# Fitting an antibody to the helices of SpoIIID

A tyrosine sits at the heart of this binding site, with an isoleucine and a phenylalanine beside it and a run of charged side chains along its own helix. It belongs to SpoIIID, a transcriptional regulator of sporulation in Bacillota. The binder is an antibody Fv, made of a heavy and a light variable domain.

Target sequence: MKDYIEERALEIAKYIISSKTTVRDAAKIFGVSKSTVHKDVTERLPKINPVVALQVKEIMDKNKAERHIRGGKATKLKYQSMNM

Starting design: VH: QVQLVESGGGVVRPGRSLRLSCAASGFTSGLPNMNWVRQAPGKGLEWVAYISSSGRDIYYRDSVKGRFTISRDDSKNTLYLQMNSLRTEDTAVYYCARSLRGGSPGGFHPREIVVWGLGTTVTVSS VL: DIVMTQSPLSLSVTPGEPASISCRSSQSLLNSNGNTYLDWYLQKPGHSPQLLIYLASNRFSGVPDRFSGSGSGTEYTLKISRVEAEDVGVYYCMQSIQTPPTFGQGTKLEIK

Predicted starting complex, target first:
Amino acid sequence: MKDYIEERALEIAKYIISSKTTVRDAAKIFGVSKSTVHKDVTERLPKINPVVALQVKEIMDKNKAERHIRGGKATKLKYQSMNM
Amino acid sequence: QVQLVESGGGVVRPGRSLRLSCAASGFTSGLPNMNWVRQAPGKGLEWVAYISSSGRDIYYRDSVKGRFTISRDDSKNTLYLQMNSLRTEDTAVYYCARSLRGGSPGGFHPREIVVWGLGTTVTVSS
Amino acid sequence: DIVMTQSPLSLSVTPGEPASISCRSSQSLLNSNGNTYLDWYLQKPGHSPQLLIYLASNRFSGVPDRFSGSGSGTEYTLKISRVEAEDVGVYYCMQSIQTPPTFGQGTKLEIK
């Protein structure tokens, strides 16, 4: 049981890092709550891999700072580029 | 910004071997959960093999068990598929692919495939 | 193994009109954790597949909102509210509730 939770935390972290995405989006794709993702990456992950935990924290801090800017447009670039 | 690029495909006779490689870029914390998925000419998609991010969980489709070996080299960010005793029905485009891990106690299994490689063609003909 | 059956296997749609693709599984895709492990992929001509819908109803990042997924149990539907030329290709459903993950046979969408 503990091993599953630690592996989930690492997989969530790898996804956030590779996709530069938010806790909210990660929660959706992993099918877990936002609080679960937050606990995984802020409490569990530093005990598993502190380097990866810092990378996730940087992304989360950037996302928090960008919230009052209210980014207007989501990118559609990936879907459109697949036509070629 | 992650990319998966396969190589090592080719034309071989039945009974021979090939080794496919998948070069991954954009993963700074090691390879995630990885898969091989294949597609025979004019046919649909077929899952082949899985290896977890830790390397400890490995699964194969029944028709390739004992013939194919999935492996990873995290220092090179590279996924491999060693294909021995090839058969004509193994002819396909082979994709490496990243999936998310299923969180069920007692096992890991692939989930959503969120990144797909470009594919490499394997042709097995007599 | 869970058998995934798609219908229709081919459809031709006038641009701007809706399209609907069905997927049936031989057993429930609902996990005890409340998630339904059904994905939809699109393979555009000459390209690798790409994820469209995950966990039955969620659009993956960058997927236009004209795509929607629905269903439960053993019956699932992908809808395109207004088909565009860039939507041509082969659509696959896939179950990921158990190993081996399995795909439907595909539905080819064409513009007519």
């Amino acid at each position: 049981m503990k091993d599953y939770i630690e592996e989930r935390a690492l997989e969530i972290a790898k996804y956030i890092i590779s996709s530069k995405t938010t806790v909210r989006d990660a929660a959706k794709i992993f099918g877990v709550s936002k609080s679960t993702v937050h606990k995984d990456v802020t409490e569990r992950l530093p005990k598993i891999n502190p380097v990866v935990a810092l990378q996730v924290k940087e992304i989360m801090d950037k996302n928090k700072a960008e919230r009052h800017i209210r980014g207007g447009k989501a990118t559609k670039l990936k879907y459109q580029s697949m036509n070629m | 910004q992650v990319q998966l690029v396969e190589s090592g495909g080719g034309v071989v006779r039945p009974g021979r071997s090939l080794r496919l490689s998948c070069a991954a870029s954009g993963f700074t914390s090691g390879l995630p959960n990885m898969n091989w998925v294949r597609q025979a000419p004019g046919k649909g998609l077929e899952w082949v093999a899985y290896i977890s991010s830790s390397g400890r969980d490995i699964y194969y489709r029944d028709s390739v068990k004992g013939r194919f070996t999935i492996s990873r080299d995290d220092s090179k960010n590279t996924l491999y598929l060693q294909m021995n005793s090839l058969r004509t029905e193994d002819t396909a485009v082979y994709y490496c692919a990243r999936s998310l891990r299923g969180g069920s106690p007692g096992g890991f299994h692939p989930r959503e495939i969120v990144v797909w490689g470009l594919g490499t063609t394997v042709t097995v003909s007599s | 193994d869970i058998v995934m059956t798609q219908s229709p296997l081919s459809l031709s749609v006038t641009p701007g009109e809706p399209a609907s693709i069905s997927c049936r599984s031989s057993q429930s895709l609902l996990n005890s954790n409340g998630n339904t492990y059904l994905d939809w992929y699109l393979q555009k001509p000459g390209h690798s597949p790409q994820l469209l819908i995950y966990l039955a109803s969620n659009r993956f990042s960058g997927v236009p909102d004209r795509f929607s997924g629905s269903g439960s149990g053993t019956e699932y539907t992908l809808k395109i509210s207004r088909v565009e030329a860039e939507d041509v290709g082969v659509y696959y459903c896939m179950q990921s509730i158990q190993t081996p993950p399995t795909f439907g046979q595909g539905t080819k969408l064409e513009i007519k």

Every structure and every effect on binding described here is computed, not measured. Antibody residues carry the prefix H: for the heavy chain or L: for the light chain, and target residues have no prefix. Numbering is sequential along each chain.

In the starting model, the heavy chain's binding loops, or CDRs, spread across the site. CDR-H1 meets Glu11, Lys14 and Ser18, CDR-H2 lies near Glu7 and Glu11, and CDR-H3 reaches from Tyr4 to the hydrophobic patch of Tyr15, Ile29 and Phe30. The light chain touches Lys28, Ile29 and Gly31, while its framework meets the target's tail around Tyr79. Each trial mutates the running best and is compared with it.

## The acidic end of the helix and the loops around it

Trial 1 changes H:aspartate 57 to tyrosine in CDR-H2. The aspartate sits close to Glu7, putting like charges side by side. The mutation is predicted to strengthen binding, and the variant becomes the running best.

H:Tyr57 forms a hydrogen bond to Asp3. Nearby, H:Ser54 gains a hydrogen bond to Glu7, and H:Phe108 settles against Asp3. The likely benefit is relief of charge repulsion, with a neutral hydroxyl that can donate a hydrogen bond to this acidic surface.

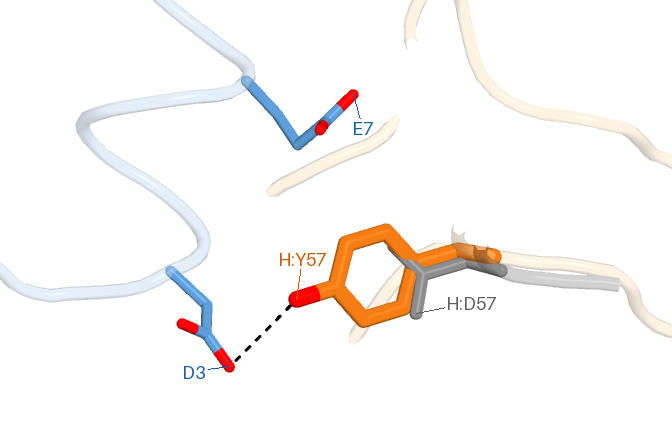
H:aspartate 57 to tyrosine near Asp3 and Glu7, with the old binder laid onto the new pose, the old side chain in gray, the new one in orange and target residues in blue. The close-ups each come from a single predicted structure, whose polar contacts are dashed; the text counts only contacts that most of the models share.

Trial 2 pairs H:glycine 102 to tyrosine in CDR-H3 with L:tyrosine 54 to isoleucine in the framework. The glycine has no consistent target contact at this stage, while L:Tyr54 rests against Ile29. Together they are predicted to weaken binding greatly, and neither is kept. The variant has no reliable modelled position on the target. A ring may crowd the loop, or the light chain may lose useful packing, but the effects cannot be separated.

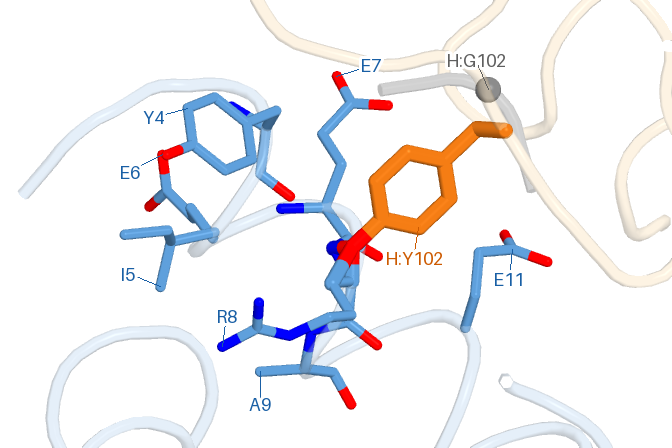
H:glycine 102 to tyrosine, shown with target residues including Tyr4, Glu7, Arg8 and Glu11.

Trial 3 combines H:proline 32 to arginine in CDR-H1 with H:serine 104 to aspartate in CDR-H3. The proline only grazes Lys14, as the serine does Tyr4. The pair is predicted to weaken binding sharply, so the running best stands. No dependable complex emerges. An arginine could repel Lys14, and removing proline could loosen the loop, though the added aspartate near an acidic helix may also contribute.

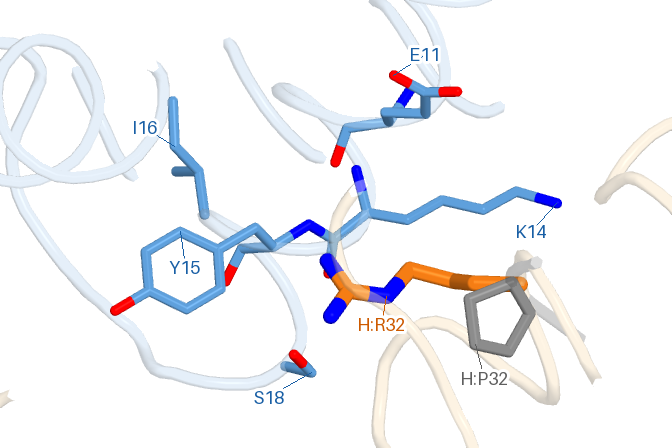
H:proline 32 to arginine near Glu11, Lys14, Tyr15 and Ser18, with the variant laid onto the earlier design's pose.

Trial 4 mutates neighbours in CDR-H2: H:serine 52 to histidine and H:serine 53 to glutamate. Both serines brush Glu7, and H:Ser53 also lies just within reach of Glu11 and Lys14. This combination is predicted to weaken binding by a wide margin and is dropped. Its placement is too uncertain to read contacts from. Plausibly, the new glutamate is repelled by Glu7 and Glu11, or the larger side chains lack room.

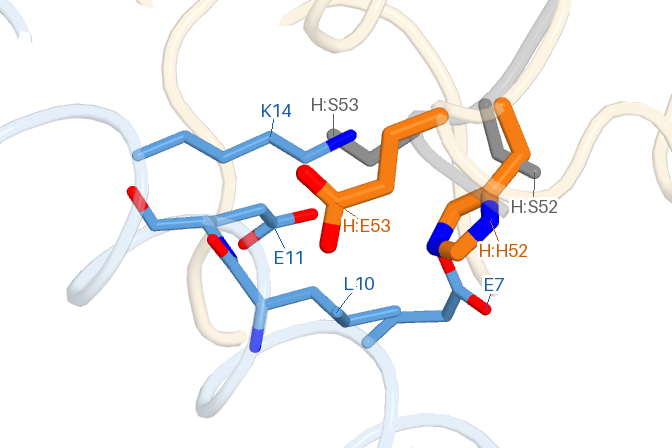
H:serine 52 to histidine and H:serine 53 to glutamate beside Glu7, Leu10, Glu11 and Lys14, with the variant laid onto the earlier design's pose.

## Along the helix from Lys14 to Tyr4

Trial 5 changes H:leucine 31 to phenylalanine in CDR-H1. The leucine makes a hydrogen bond to Lys14 through its own backbone. The swap is predicted to weaken binding severely, and leucine stays. There is no trustworthy pose, and the old contact does not explain the loss, since phenylalanine has the same backbone groups. Perhaps the leucine side chain helps hold the loop in shape.

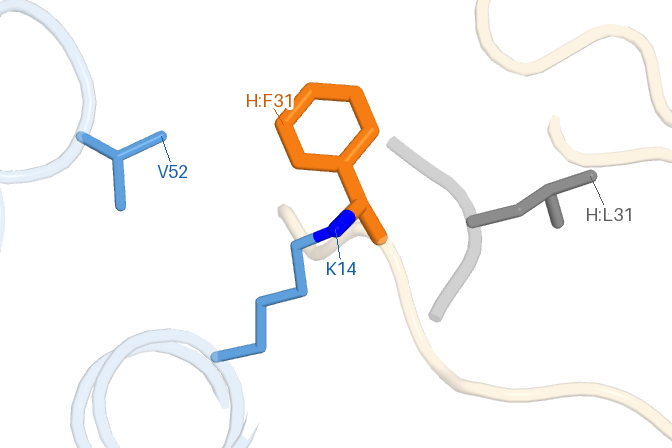
H:leucine 31 to phenylalanine, shown with Lys14 and Val52.

Trial 6 takes H:proline 105 to glycine in CDR-H3, where the proline ring lies against Tyr4. The mutation is predicted to weaken binding and is not carried forward. H:Gly105 makes no lasting contact with the target, and a new hydrogen bond from H:Thr28 to Gln55 does not make up the difference. Proline stacks well on aromatic rings and stiffens a loop, so glycine probably gives up both advantages.

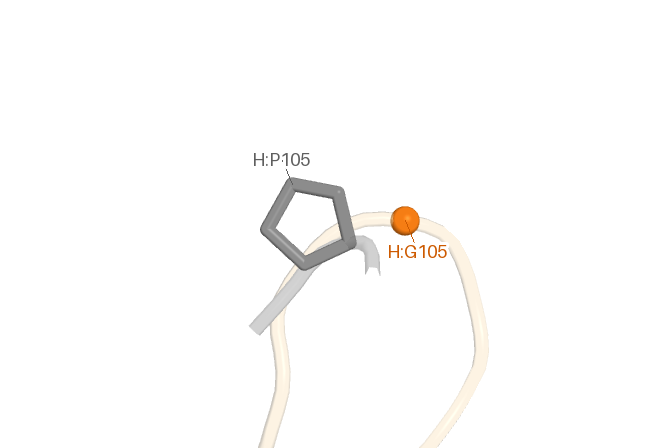
H:proline 105 to glycine, with the old binder laid onto the new pose and no target residue close enough to be drawn.

Trial 7 changes H:arginine 56 to tyrosine in CDR-H2. The arginine forms a salt bridge with Glu7. Replacing it is predicted to weaken binding greatly, leaving the running best in place. The model finds no convincing arrangement for the variant. The likely cost is the positive charge: tyrosine removes a repulsion when it replaces H:Asp57, but here it removes an attraction.

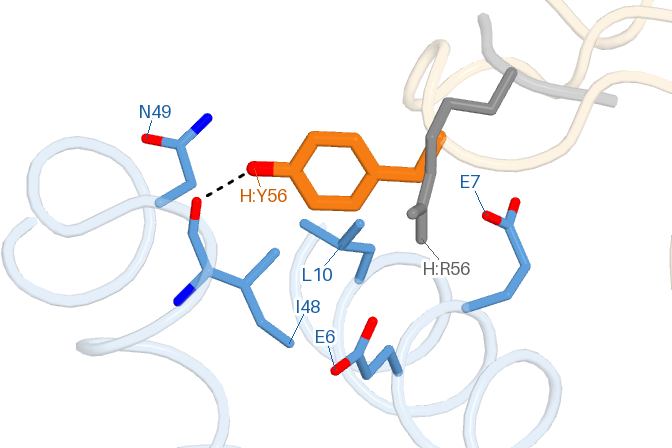
H:arginine 56 to tyrosine, shown with Glu6, Glu7, Leu10, Ile48 and Asn49.

## The Tyr15 patch and the CDR-H1 edge

Trial 8 tests H:leucine 100 to tyrosine. This CDR-H3 leucine nestles among Tyr15, Ile29 and Phe30. The mutation is predicted to weaken binding sharply and is set aside. With no reliable complex to inspect, a reasonable inference is that a longer, flat side chain fits the patch less well than a compact, branched one.

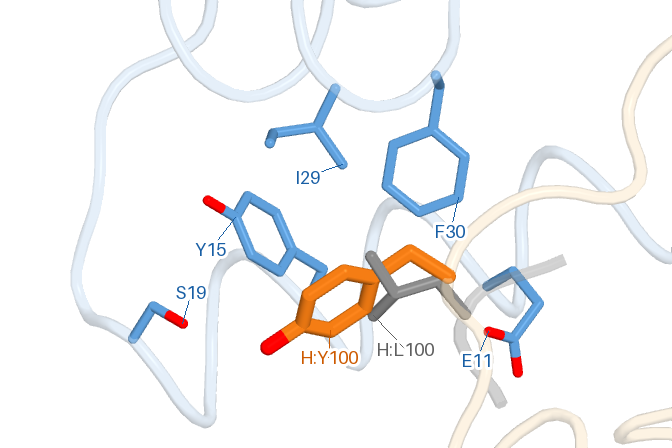
H:leucine 100 to tyrosine among Glu11, Tyr15, Ser19, Ile29 and Phe30.

Trial 9 changes H:glycine 30 to aspartate in CDR-H1, where the glycine makes only glancing contact with Lys14. The aspartate is predicted to weaken binding severely, so glycine remains. The pose is uncertain, and the contacts offer no clear explanation, since an acid near a lysine might seem favorable. The loop may need a backbone conformation that glycine adopts more easily.

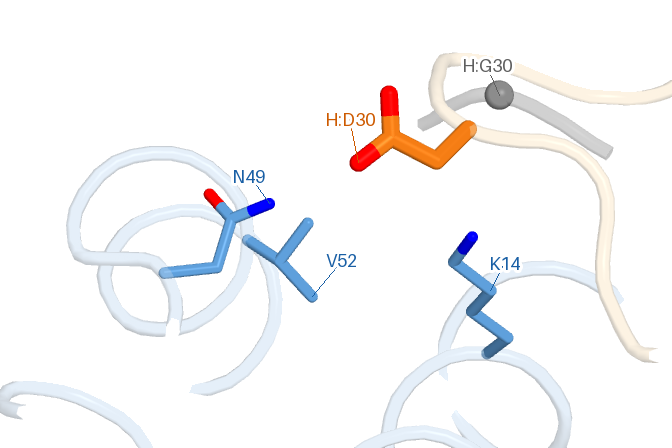
H:glycine 30 to aspartate near Lys14, Asn49 and Val52, with the variant laid onto the earlier design's pose.

Trial 10 takes H:leucine 100 to tryptophan, replacing the side chain that meets Tyr15, Ile29 and Phe30. This is predicted to weaken binding greatly, and leucine is retained. The variant cannot be placed with confidence. Taken with the tyrosine result, this suggests that size and shape matter at the patch, and that extra hydrophobic surface is of little use if it does not fit.

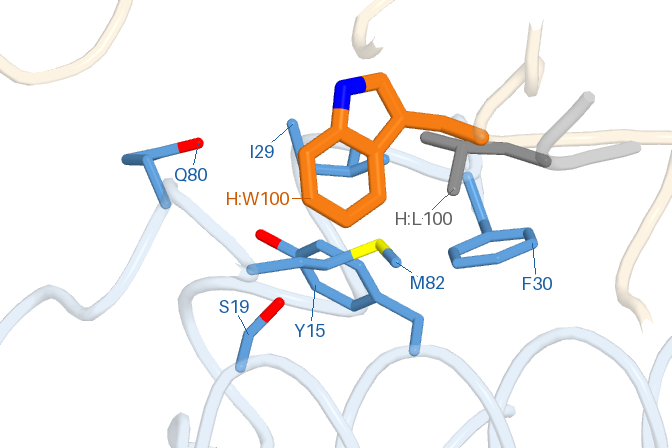
H:leucine 100 to tryptophan, shown with target residues including Tyr15, Ser19, Ile29 and Phe30.

Trial 11 joins H:glycine 26 to arginine with H:asparagine 33 to histidine, both in CDR-H1. The glycine skims Ser18, while the asparagine lies against Glu11 and hydrogen bonds to it. The mutations are predicted to weaken binding by a large margin, and both are discarded. No dependable pose results. Histidine may disturb the close fit at Glu11, or arginine may distort the start of the loop, but neither is tested alone.

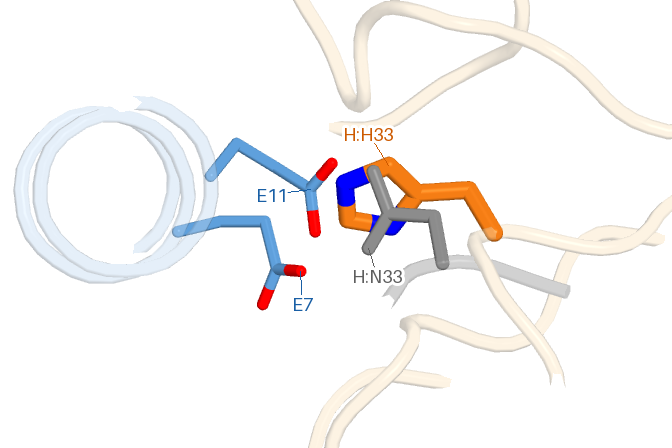
H:asparagine 33 to histidine beside Glu7 and Glu11.

## Around Glu11 and Lys14

Trial 12 changes H:serine 53 to leucine in CDR-H2. The serine lightly touches Glu7, Glu11 and Lys14. Leucine is predicted to weaken binding, and the running best is unchanged. Its contacts cannot be read reliably, but a bulky side chain with no hydrogen bonding group is probably a poor match for these charged neighbours.

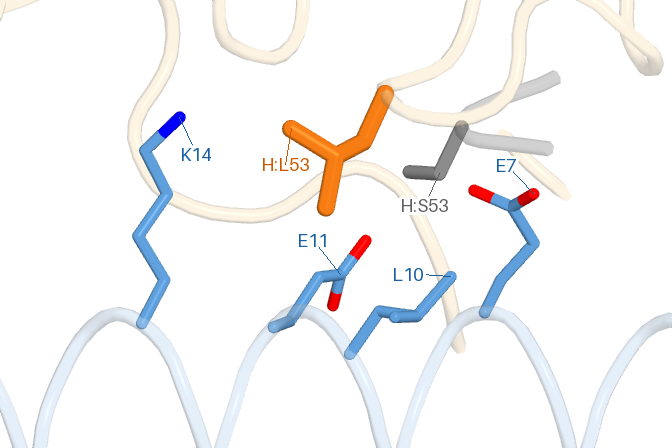
H:serine 53 to leucine, shown with Glu7, Leu10, Glu11 and Lys14.

Trial 13 changes H:serine 53 to threonine, starting from the same light contacts with Glu7, Glu11 and Lys14. Threonine is predicted to strengthen binding and joins H:Tyr57 in the running best.

H:Thr53 packs against Leu10 and forms a hydrogen bond to Lys14. It keeps serine's hydroxyl and adds just a methyl group, which seems to suit a spot where polar and nonpolar surfaces meet. A preference for a small, neutral, polar residue also fits the leucine result and, less directly, the paired glutamate mutation.

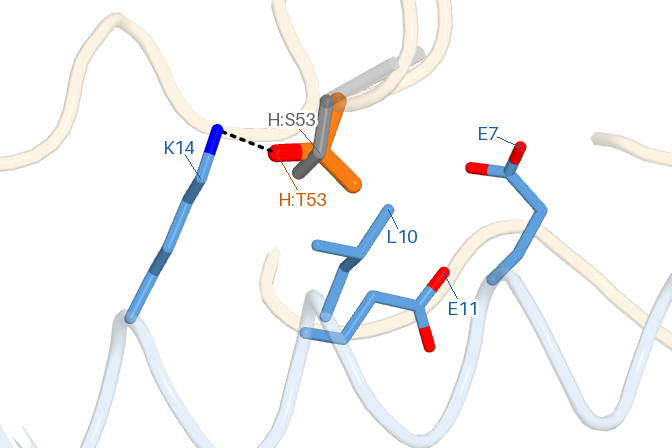
H:serine 53 to threonine, shown with Glu7, Leu10, Glu11 and Lys14.

Trial 14 takes H:glycine 102 to isoleucine in CDR-H3. In the current running best, the glycine's backbone hydrogen bonds to Glu11. The mutation is predicted to weaken binding greatly and is not kept.

H:Ile102 lies against Phe30, and the backbone bond to Glu11 is gone. H:Thr53 trades its contacts with Leu10 and Lys14 for a hydrogen bond to Glu11, H:Tyr57 loses its packing against Glu7, and H:Arg98 gains contact with Tyr15. A bulky residue here seems to shift the wider interface, which would also fit the earlier variant carrying H:Tyr102.

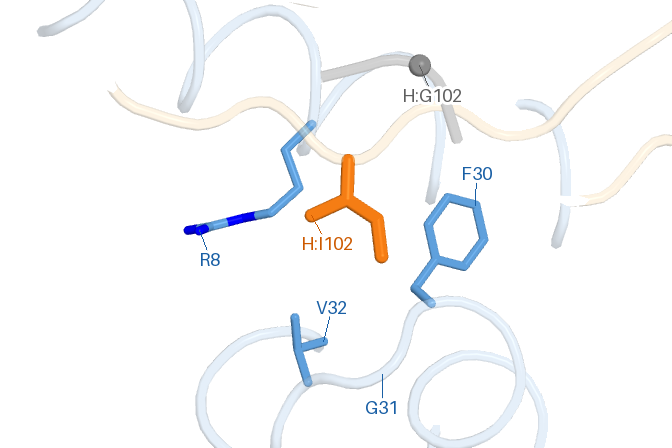
H:glycine 102 to isoleucine near Arg8, Phe30, Gly31 and Val32, with the old binder laid onto the new pose.

Trial 15 combines H:asparagine 33 to serine in CDR-H1 with H:arginine 101 to glycine in CDR-H3. The asparagine touches and hydrogen bonds to Glu11, while the arginine rests on Phe30 and hydrogen bonds to its backbone. The pair is predicted to strengthen binding greatly, and both mutations enter the running best.

H:Ser33 hydrogen bonds to Glu11 through both backbone and side chain, while H:Gly101 only grazes Glu11 and Phe30. H:Pro32 now packs against Lys14 and H:Ser52 against Glu7, and the backbone of H:Thr53 bonds to Glu7. In exchange, Asp3 loses its salt bridge with H:Arg56 and its hydrogen bond with H:Tyr57, and the backbone of H:Ser29 releases Lys14. Smaller residues may let the loops sit closer to the helix, although neither mutation can be credited separately.

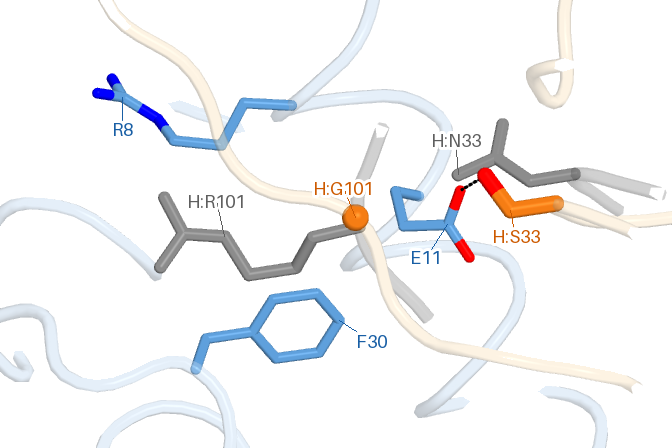
H:asparagine 33 to serine and H:arginine 101 to glycine, shown with Arg8, Glu11 and Phe30.

Trial 16 changes H:serine 29 to tyrosine in CDR-H1, where the serine rests against Ile17 and Val52. The mutation is predicted to leave binding about the same, so serine stays. H:Tyr29 keeps those contacts, reaches Val51 and Gln55, and bonds to Lys14 through its own backbone, while H:Arg98 loses its packing against Tyr15. The gains at the rim may simply offset the loss nearer the centre.

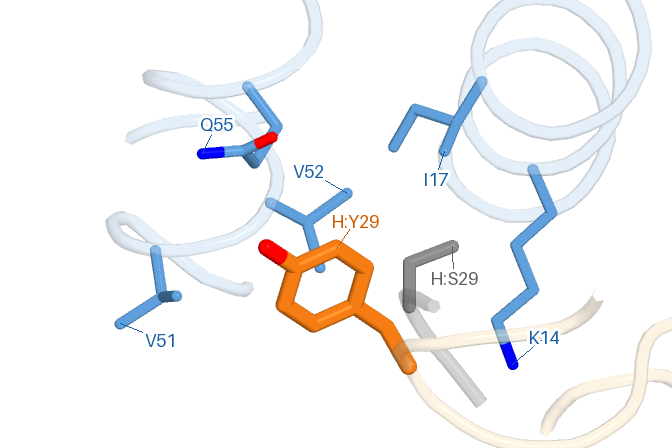
H:serine 29 to tyrosine beside Lys14, Ile17, Val51, Val52 and Gln55.

## The whole interface

The best design overall comes from trial 15. It carries H:asparagine 33 to serine, H:serine 53 to threonine, H:aspartate 57 to tyrosine and H:arginine 101 to glycine. Together these are predicted to strengthen binding greatly over the start. The interface is modelled with confidence and no longer includes the target's tail.

Final design: VH: QVQLVESGGGVVRPGRSLRLSCAASGFTSGLPSMNWVRQAPGKGLEWVAYISTSGRYIYYRDSVKGRFTISRDDSKNTLYLQMNSLRTEDTAVYYCARSLGGGSPGGFHPREIVVWGLGTTVTVSS VL: DIVMTQSPLSLSVTPGEPASISCRSSQSLLNSNGNTYLDWYLQKPGHSPQLLIYLASNRFSGVPDRFSGSGSGTEYTLKISRVEAEDVGVYYCMQSIQTPPTFGQGTKLEIK

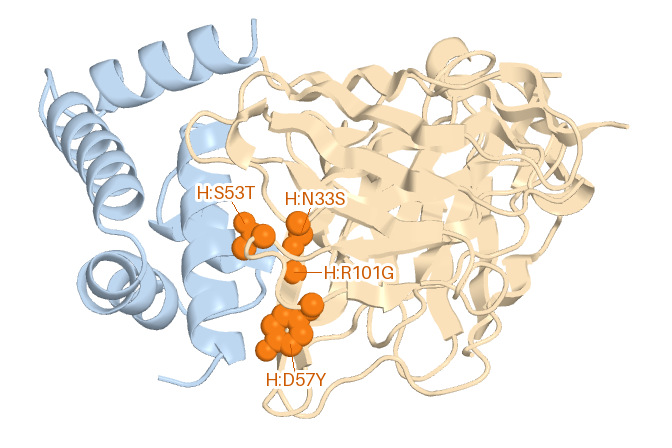
The whole final complex, with the target in pale blue, the binder in pale orange and the side chains that differ from the start as orange spheres.

Along the acidic face of the helix, the predictions favor small hydrogen bond donors and a well-placed positive charge. H:Ser52, H:Thr53 and H:Ser54 gather around Glu7, and H:Ser33 holds Glu11. H:Arg56 forms salt bridges with Glu6 and Glu7, and H:Arg98 with Glu11, while neutral H:Tyr57 is preferred to an acid. Lys14 bonds to H:Thr53 and the backbone of H:Leu31, though it also has a like charge nearby in H:Arg72, which no trial tests.

On the nonpolar surfaces, the predictions favor a close fit: branched H:Leu100 against Tyr15, Ile29 and Phe30, and the rings of H:Pro105 and H:Phe108 against Tyr4. The aromatic L:Tyr54 and L:Phe60 flank Ile29.

They disfavor acidic residues facing Glu7, the loss of H:Arg56 or H:Pro105, aromatic replacements for H:Leu31 or H:Leu100, aspartate in place of H:Gly30, and bulk in place of H:Thr53 or H:Gly102. In these models, SpoIIID is best matched by loops that lie close to its helix, with small residues between a few charged and hydrophobic anchors.